# Editing an antibody against an Aeromonas DUF2158 protein

The target was a DUF2158 domain-containing protein from Aeromonas.

Target sequence: MTNFVNGDVVRLKSGGPLMTVTDDTYSHLVCSWFIDGKELNGKYPSEALYSKVELDQMEAQAAEERKALFAKLGKEMA

Starting antibody Fv, numbered sequentially along its heavy chain (HC) and light chain (LC): VH: QVKLVQSGAEVKKPGASVKVSCKASGYTFKDSTIAWVRQAPGQGLEWIGEIWIFFGVINYAQKFQGRATMTADTSTSTVYMELSSLRSEDTAVYYCARVTEGPGGMDVWGQGTTVTVSS VL: DIQMTQSPSSLSASVGDRVTITCQASQDISKWFNWYQQKPGKAPKLLIYYADTLQSGVPSRFSGSGSGTDYTFTISSLQPEDIATYYCQQDLYYPYTFGGGTKVEIK

A model of the two together, with the target as the first chain:
């Protein structure tokens, strides 16, 4: 069972660029991305990938942390 | 230099188990996938399975499911493969190999470990 | 399991000859396909990955081509050091599978 389908935007949990799932084989997910106009491909187990939901949550958390930092810095300069 | 060094040859009786080690050096061990491949005398290559070390994901060929156990020790950069309930047809050279995450096959191989199963 | 049918099982050629080995997968493997060289008593060595990409440090006389189910390996000018057994392999579907090998000799 996999939580991913062709077209999903994903990222490796170990780091790296955003990728698109291009083949959801029964063994792996084949993912594609671009660096400097060149298409690259990799195959990964679903356990190795952040989902779109996870990526959105990570972005939302980062935004809240940045906002809190700026509020703290504003108080210290005031 | 990227290098995989395996444990020495083993002689076992049918029904026993064997545990082969594969120590990696010269690269970031935890970011790699290690596969195990065996070759019976005069025969071709047979994939046993692989371990995705960072993620702790292990996939065995169905033929070996239930008999093969792969583990990794990141503190020593070492992967182990244990094969239980040995039979004479398990006599082979056992290789570990690094698998790249993208297209790249098995780009670094250990020297091989000969396992002989005889009564 | 995906069968990899490799041909021929052996061949004998002269130094300087063009050598061609073929491999057919039992289903489409979309170029997730590699070639290995193995000399007696040694571990296999990766030569070509993703059907047609030469591994770093491998001489340019080696090449690969193909897609889908049909793949070809070529040595453009056979050298004495190329005596070995060559194996094809698919790495898209578990279990990964190898061809039966092609033993290359100098006559």
């Amino acid at each position: 069972m996999t939580n991913f389908v062709n077209g999903d935007v994903v990222r490796l949990k170990s780091g790296g660029p955003l990728m698109t799932v291009t083949d959801d084989t029964y063994s792996h997910l084949v993912c594609s991305w671009f660096i400097d106009g060149k298409e690259l491909n990799g195959k990964y187990p679903s356990e190795a990938l952040y989902s779109k939901v996870e990526l959105d949550q990570m972005e939302a958390q980062a935004a809240e942390e940045r906002k809190a930092l700026f509020a703290k810095l504003g108080k210290e300069m005031a | 230099q990227v290098k995989l060094v395996q444990s020495g040859a083993e002689v076992k009786k049918p029904g026993a188990s064997v545990k082969v080690s594969c120590k990696a050096s010269g690269y970031t061990f935890k970011d790699s996938t290690i596969a195990w491949v065996r070759q019976a005398p005069g025969q071709g290559l047979e994939w046993i399975g692989e371990i995705w070390i960072f993620f702790g994901v292990i996939n065995y060929a169905q033929k070996f499911q239930g008999r093969a156990t792969m583990t990794a020790d990141t503190s020593t950069s070492t992967v182990y493969m244990e094969l239980s309930s040995l039979r004479s047809e398990d006599t082979a050279v056992y290789y570990c190999a690094r698998v790249t995450e993208g297209p790249g096959g098995m780009d670094v191989w250990g020297q091989g470990t000969t396992v002989t199963v005889s009564s | 399991d995906i069968q990899m049918t490799q041909s021929p099982s052996s061949l004998s050629a002269s130094v300087g000859d063009r050598v061609t080995i073929t491999c057919q997968a039992s289903q489409d493997i979309s170029k997730w396909f590699n070639w290995y060289q193995q000399k007696p008593g040694k571990a296999p060595k990766l030569l070509i990955y993703y059907a047609d990409t030469l591994q770093s440090g491998v001489p340019s006389r080696f090449s690969g081509s193909g897609s889908g189910t049909d793949y070809t390996f070529t040595i453009s000018s056979l050298q004495p050091e190329d005596i070995a057994t060559y194996y094809c392999q698919q790495d898209l579907y578990y279990p990964y599978t190898f061809g039966g090998g092609t033993k290359v000799e100098i006559k």

All structures and binding effects here came from a prediction model, not from laboratory measurements.

## HC Trp52 to Phe, HC Phe54 to Tyr, LC Asp91 to Gln

The first variant changed HC tryptophan 52 to phenylalanine, HC phenylalanine 54 to tyrosine and LC aspartate 91 to glutamine. It ranked lower than the starting design, which remained the baseline.

Originally, HC Trp52 lay against target Tyr44 and Pro45, HC Phe54 against target Ser14, and LC Asp91 against target Lys43. The model could not place the variant reliably. A smaller ring at HC 52 or the loss of negative charge beside the lysine may have contributed.

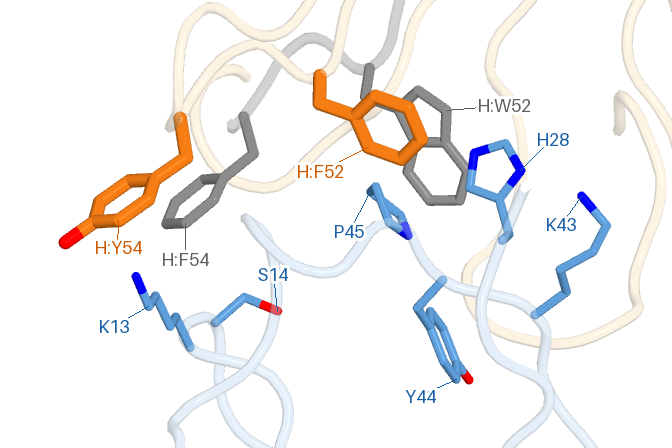
HC Trp52 to Phe and Phe54 to Tyr near target Ser14, Tyr44 and Pro45, with old side chains gray, new ones orange and target residues blue. In every panel, a dashed line is a polar contact in that particular model; the text counts only contacts that most of the models share.

## HC Glu50 to Gln, HC Gly102 to Pro, LC Trp32 to Leu

Changing HC glutamate 50 to glutamine, HC glycine 102 to proline and LC tryptophan 32 to leucine was predicted to be damaging.

LC Trp32 had covered target Asn41, Gly42 and Lys43, while the HC residues only grazed the target. No dependable arrangement emerged for the variant. Leucine offers less surface than tryptophan, and proline restricts a backbone that glycine leaves flexible, so either could have spoiled the fit.

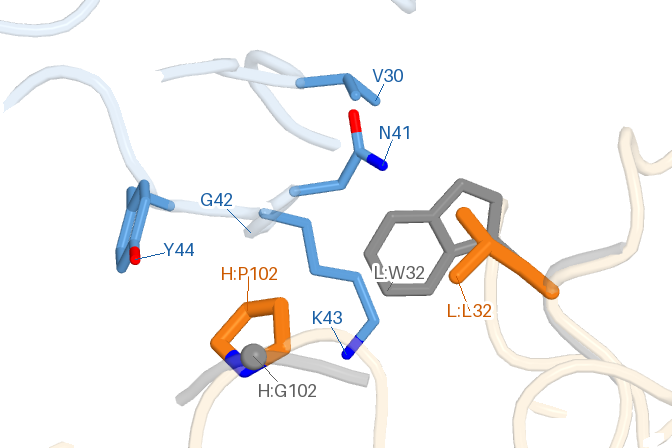
LC Trp32 to Leu and HC Gly102 to Pro, overlaid on the baseline's pose near target Asn41, Gly42 and Lys43.

## HC Trp52 to Ile

A single edit, HC tryptophan 52 to isoleucine, made the antibody less likely to bind, by the model.

With the ring that had rested on target Tyr44 and Pro45 gone, the binding geometry became uncertain. Tyrosine and proline both pair well with flat aromatic faces, which suggests that a short, branched side chain was a poor substitute despite being hydrophobic.

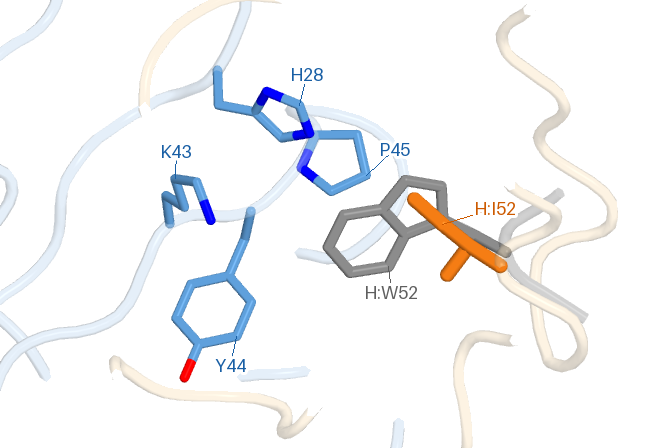
HC Trp52 to Ile beside target Tyr44 and Pro45.

## HC Phe54 to Ile, HC Phe55 to Ile, LC Tyr93 to Arg

This variant took HC phenylalanines 54 and 55 to isoleucine and LC tyrosine 93 to arginine. Predicted affinity fell.

The phenylalanines had met target Lys13, Ser14 and Ala48, and LC Tyr93 had leaned on target Thr25 and Tyr26. The new contacts could not be read with confidence. Losing aromatic surface in both regions is a plausible cause, though so is the added charge.

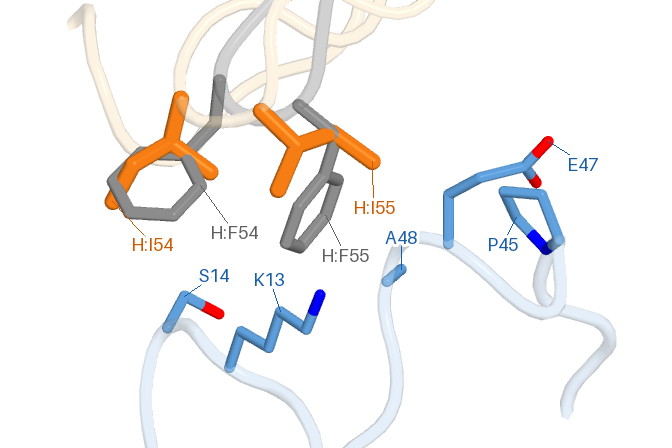
HC Phe54 and Phe55 to Ile near target Lys13, Ser14 and Ala48.

## HC Thr100 to Ile, LC Tyr93 to Met, LC Tyr94 to Leu

Next came HC threonine 100 to isoleucine, LC tyrosine 93 to methionine and LC tyrosine 94 to leucine. The variant ranked higher and became the baseline.

LC Met93 kept contact with target Tyr26 but not Thr25, and LC Leu94 kept target Ser27 but not His28. HC 100 made no consistent contact in either form. Target His28 exchanged its hydrogen bonds to the LC for bonding to HC Glu50, and HC Gly102 gained a backbone-to-backbone hydrogen bond with target Lys43. Slimmer LC side chains may have let the target settle toward the HC.

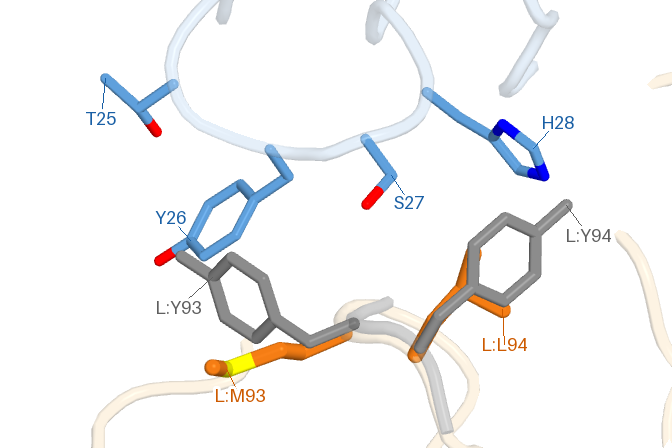
LC Tyr93 to Met and Tyr94 to Leu along target Thr25 to His28.

## HC Val57 to Leu, HC Pro103 to Phe, LC Gln27 to Phe

Combining HC valine 57 to leucine, HC proline 103 to phenylalanine and LC glutamine 27 to phenylalanine was inferior by the score.

HC Leu57 touched target Pro45 and Glu47 just as valine had, and HC 103 stayed marginal. LC Phe27 made fuller contact with target Tyr26 than glutamine had. These contacts did not explain the decline.

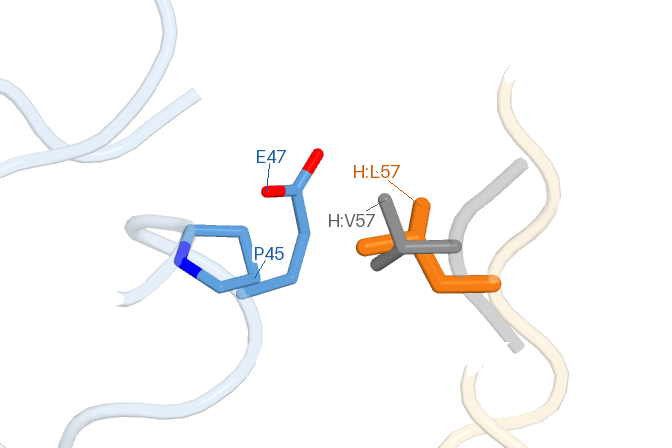
HC Val57 to Leu beside target Pro45 and Glu47.

## LC Met93 to Tyr

Reverting LC methionine 93 to tyrosine lowered predicted affinity, so methionine stayed.

Both residues lay against target Tyr26, leaving no clear structural reason for the difference. In this baseline, the larger ring was not an asset.

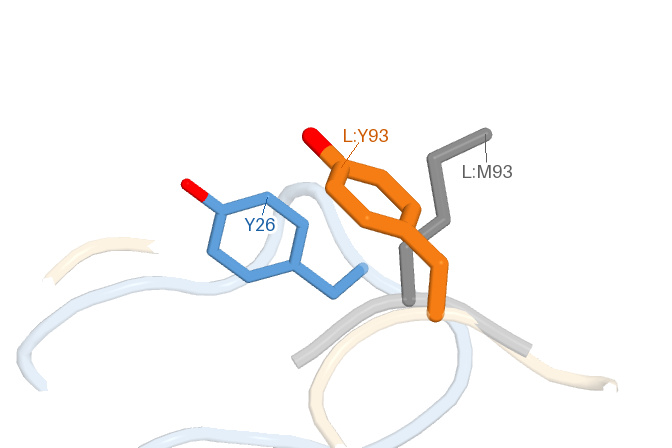
LC Met93 to Tyr beside target Tyr26.

## LC Leu92 to Pro

The edit of LC leucine 92 to proline was predicted to be advantageous and was carried forward.

Proline preserved the contact with target Tyr26 and added a backbone-to-backbone hydrogen bond with target Ser27. Its ring restricts backbone rotation, so it may have held the loop in a suitable shape. Elsewhere, HC Glu101 reached target Tyr44, and backbone hydrogen bonds linked HC Pro103 to target Lys43 and LC Asp28 to target Tyr26. Hydrogen bonds from LC Tyr50 and Asp91 to target Asn41 and Lys43, respectively, were lost.

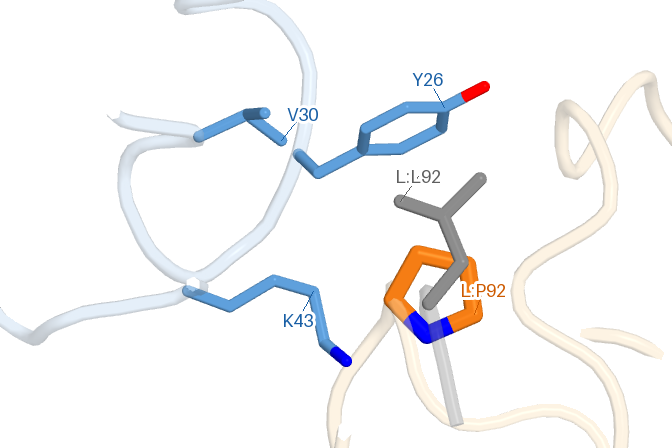
LC Leu92 to Pro near target Tyr26, Val30 and Lys43.

## HC Glu50 to Ala, LC Pro92 to Asp, LC Tyr96 to His

With HC glutamate 50 to alanine, LC proline 92 to aspartate and LC tyrosine 96 to histidine, the design ranked far lower.

In the baseline, HC Glu50 and LC Tyr96 both hydrogen-bonded to target His28. The variant had no trustworthy placement. Alanine's side chain cannot hydrogen-bond and histidine has less reach than tyrosine, so His28 may have lost its partners just as the loop lost its proline.

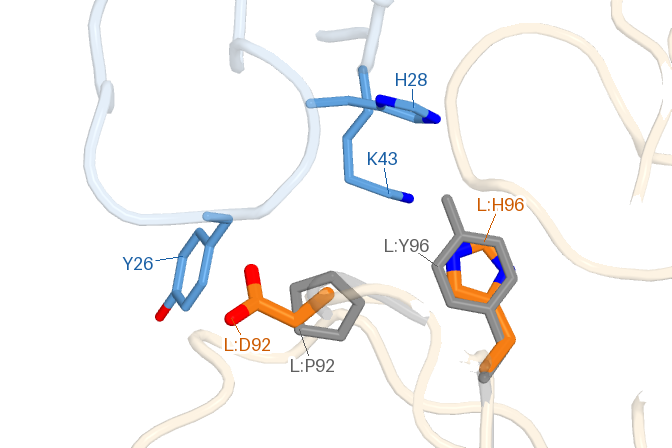
LC Pro92 to Asp and Tyr96 to His, overlaid on the baseline's pose near target Tyr26, His28 and Lys43.

## HC Glu101 to Phe, LC Pro92 to Gln, LC Tyr96 to Thr

Another variant changed HC glutamate 101 to phenylalanine, LC proline 92 to glutamine and LC tyrosine 96 to threonine. Predicted affinity fell sharply.

The replaced residues had engaged target Tyr44 and the stretch from Tyr26 to His28, and the model found no convincing complex without them. A looser loop, a threonine too short to reach His28 or the new HC ring could each have been responsible.

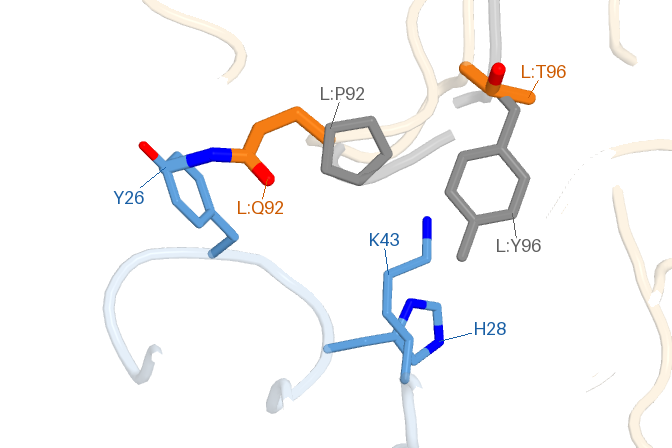
LC Pro92 to Gln and Tyr96 to Thr near target Tyr26, His28 and Lys43.

## HC Trp52 to Tyr, LC Ile29 to Trp, LC Leu94 to Phe

Editing HC tryptophan 52 to tyrosine, LC isoleucine 29 to tryptophan and LC leucine 94 to phenylalanine left the design less likely to bind, by the model.

HC Tyr52 kept target Pro45 and hydrogen-bonded to target His28, but gave up Tyr44. LC Trp29 pressed against target Tyr26, and LC Phe94 reached His28. Meanwhile, HC Phe55 lost target Lys13, HC Glu101 lost Tyr44, and LC Tyr96 lost its bond to His28. The new contacts apparently did not repay those losses.

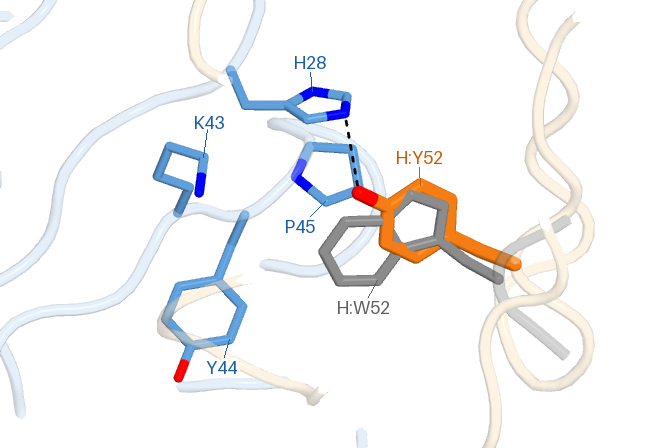
HC Trp52 to Tyr among target His28, Tyr44 and Pro45.

## HC Phe54 to Leu, LC Ile29 to Ala, LC Asp91 to Glu

Together, HC phenylalanine 54 to leucine, LC isoleucine 29 to alanine and LC aspartate 91 to glutamate were predicted to be severely damaging.

HC Leu54 still met target Ser14, and LC 29 remained peripheral. However, LC Asp91 had formed a salt bridge with target Lys43, which glutamate only brushed. The same charge on a longer side chain may have been misplaced. HC Glu101 also parted from target Tyr44, and LC Ser30 lost its hydrogen bond to target Tyr26, so the cause could not be isolated.

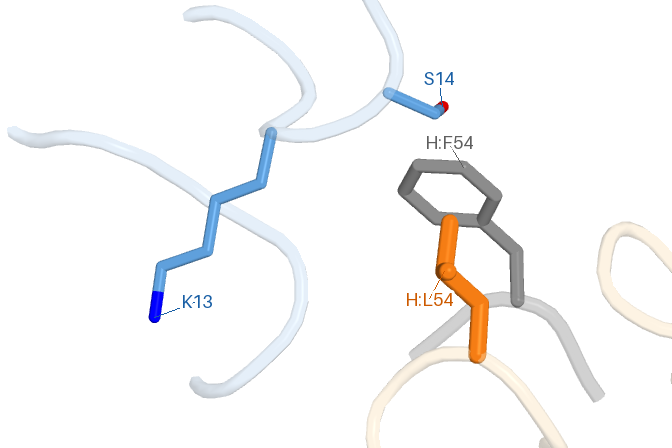
HC Phe54 to Leu beside target Lys13 and Ser14.

## HC Val99 to Ala, HC Pro103 to Asn, LC Ser30 to Asn

The variant carrying HC valine 99 to alanine, HC proline 103 to asparagine and LC serine 30 to asparagine was superior by the score and became the baseline.

HC 99 had no lasting target contact before or after. HC Asn103 and LC Asn30 only skimmed target Lys43 and Tyr26, respectively, where their predecessors had made hydrogen bonds. LC Asp28 and Tyr96 also lost hydrogen bonds. In return, HC Glu101 hydrogen-bonded to target Tyr44, LC Trp32 reached Tyr26, and LC Asp91 regained its backbone hydrogen bond with Lys43. The benefit may therefore have been indirect, through repositioned loops.

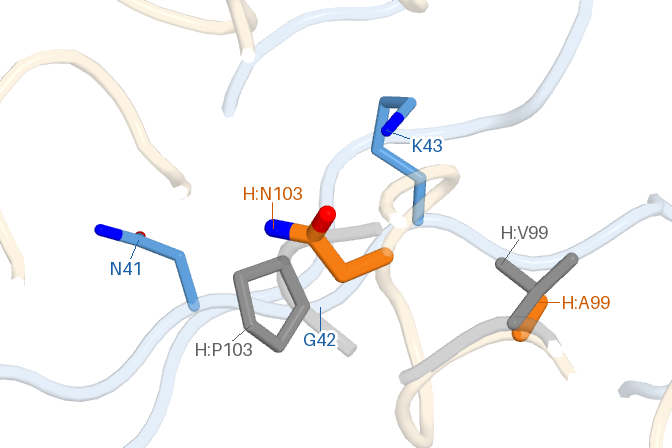
HC Pro103 to Asn and Val99 to Ala, with target Asn41, Gly42 and Lys43.

## HC Asn59 to Val, LC Pro92 to His, LC Leu94 to Phe

Changing HC asparagine 59 to valine, LC proline 92 to histidine and LC leucine 94 to phenylalanine produced a much lower-ranking variant.

HC 59 stayed at the fringe of target His28. LC His92 gained a hydrogen bond to target Tyr26 and LC Phe94 contacted His28, but both positions lost their backbone hydrogen bonds with target Ser27. HC Glu50 and Glu101 also lost their bonds to target His28 and Tyr44. Bulkier residues may have pushed the loops out of alignment.

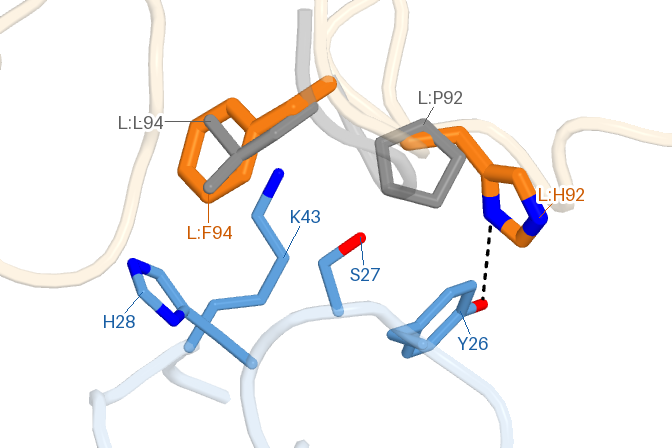
LC Pro92 to His and Leu94 to Phe near target Tyr26, Ser27 and His28.

## LC Met93 to Tyr beside Pro92

On the updated baseline, LC methionine 93 to tyrosine was predicted to be tolerated, ranking about the same. Methionine was retained.

Either residue again rested on target Tyr26. Methionine's earlier edge seems to have depended on its surroundings, which had since changed.

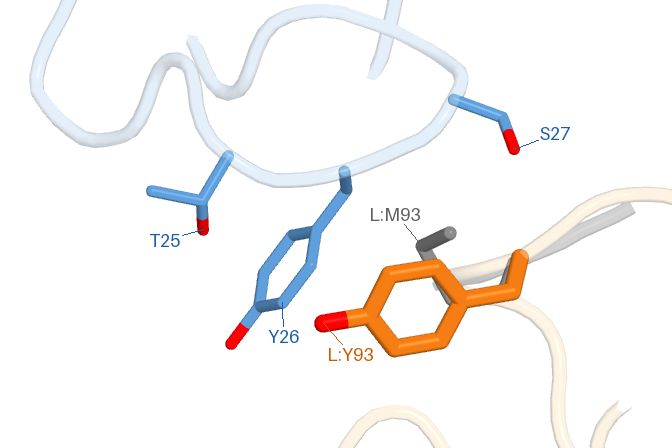
LC Met93 to Tyr near target Thr25, Tyr26 and Ser27.

## The final design and what the target favors

The best design carried HC Ala99, Ile100 and Asn103 with LC Asn30, Pro92, Met93 and Leu94. It ranked far higher than the start, and the model was moderately confident of its interface.

Final sequence: VH: QVKLVQSGAEVKKPGASVKVSCKASGYTFKDSTIAWVRQAPGQGLEWIGEIWIFFGVINYAQKFQGRATMTADTSTSTVYMELSSLRSEDTAVYYCARAIEGNGGMDVWGQGTTVTVSS VL: DIQMTQSPSSLSASVGDRVTITCQASQDINKWFNWYQQKPGKAPKLLIYYADTLQSGVPSRFSGSGSGTDYTFTISSLQPEDIATYYCQQDPMLPYTFGGGTKVEIK

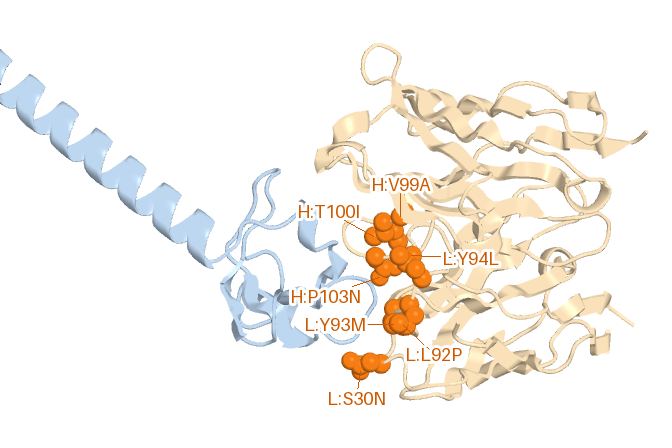
The final complex, with the target pale blue, the binder pale orange and side chains that differ from the start as orange spheres.

The predictions favored broad aromatic surfaces: HC Trp52 on target Tyr44 and Pro45, HC Phe54 and Phe55 around target Lys13 and Ser14, and LC Trp32 across target Tyr26, Val30 and Asn41 to Lys43. Of these, only HC Trp52 was tested alone. HC Val57 supplied a smaller contact at target Pro45 and Glu47.

Against target Tyr26 and Ser27, they favored a rigid proline at LC 92 and leucine at LC 94, with backbone hydrogen bonds to Ser27. LC 93 accepted methionine or tyrosine in the final setting. The preferred polar partners were acidic: HC Glu50 for target His28, HC Glu101 for target Tyr44 and the short LC Asp91 for target Lys43, whose backbone also paired with HC Gly102. Evidence for these polar positions came from combined edits.

By the model, the changes to avoid were replacing HC Trp52 or LC Pro92 and, less certainly, altering LC Asp91, shortening LC Tyr96 or putting a ring at LC 94. Extra contact from bulky side chains did not by itself make for better predicted binding.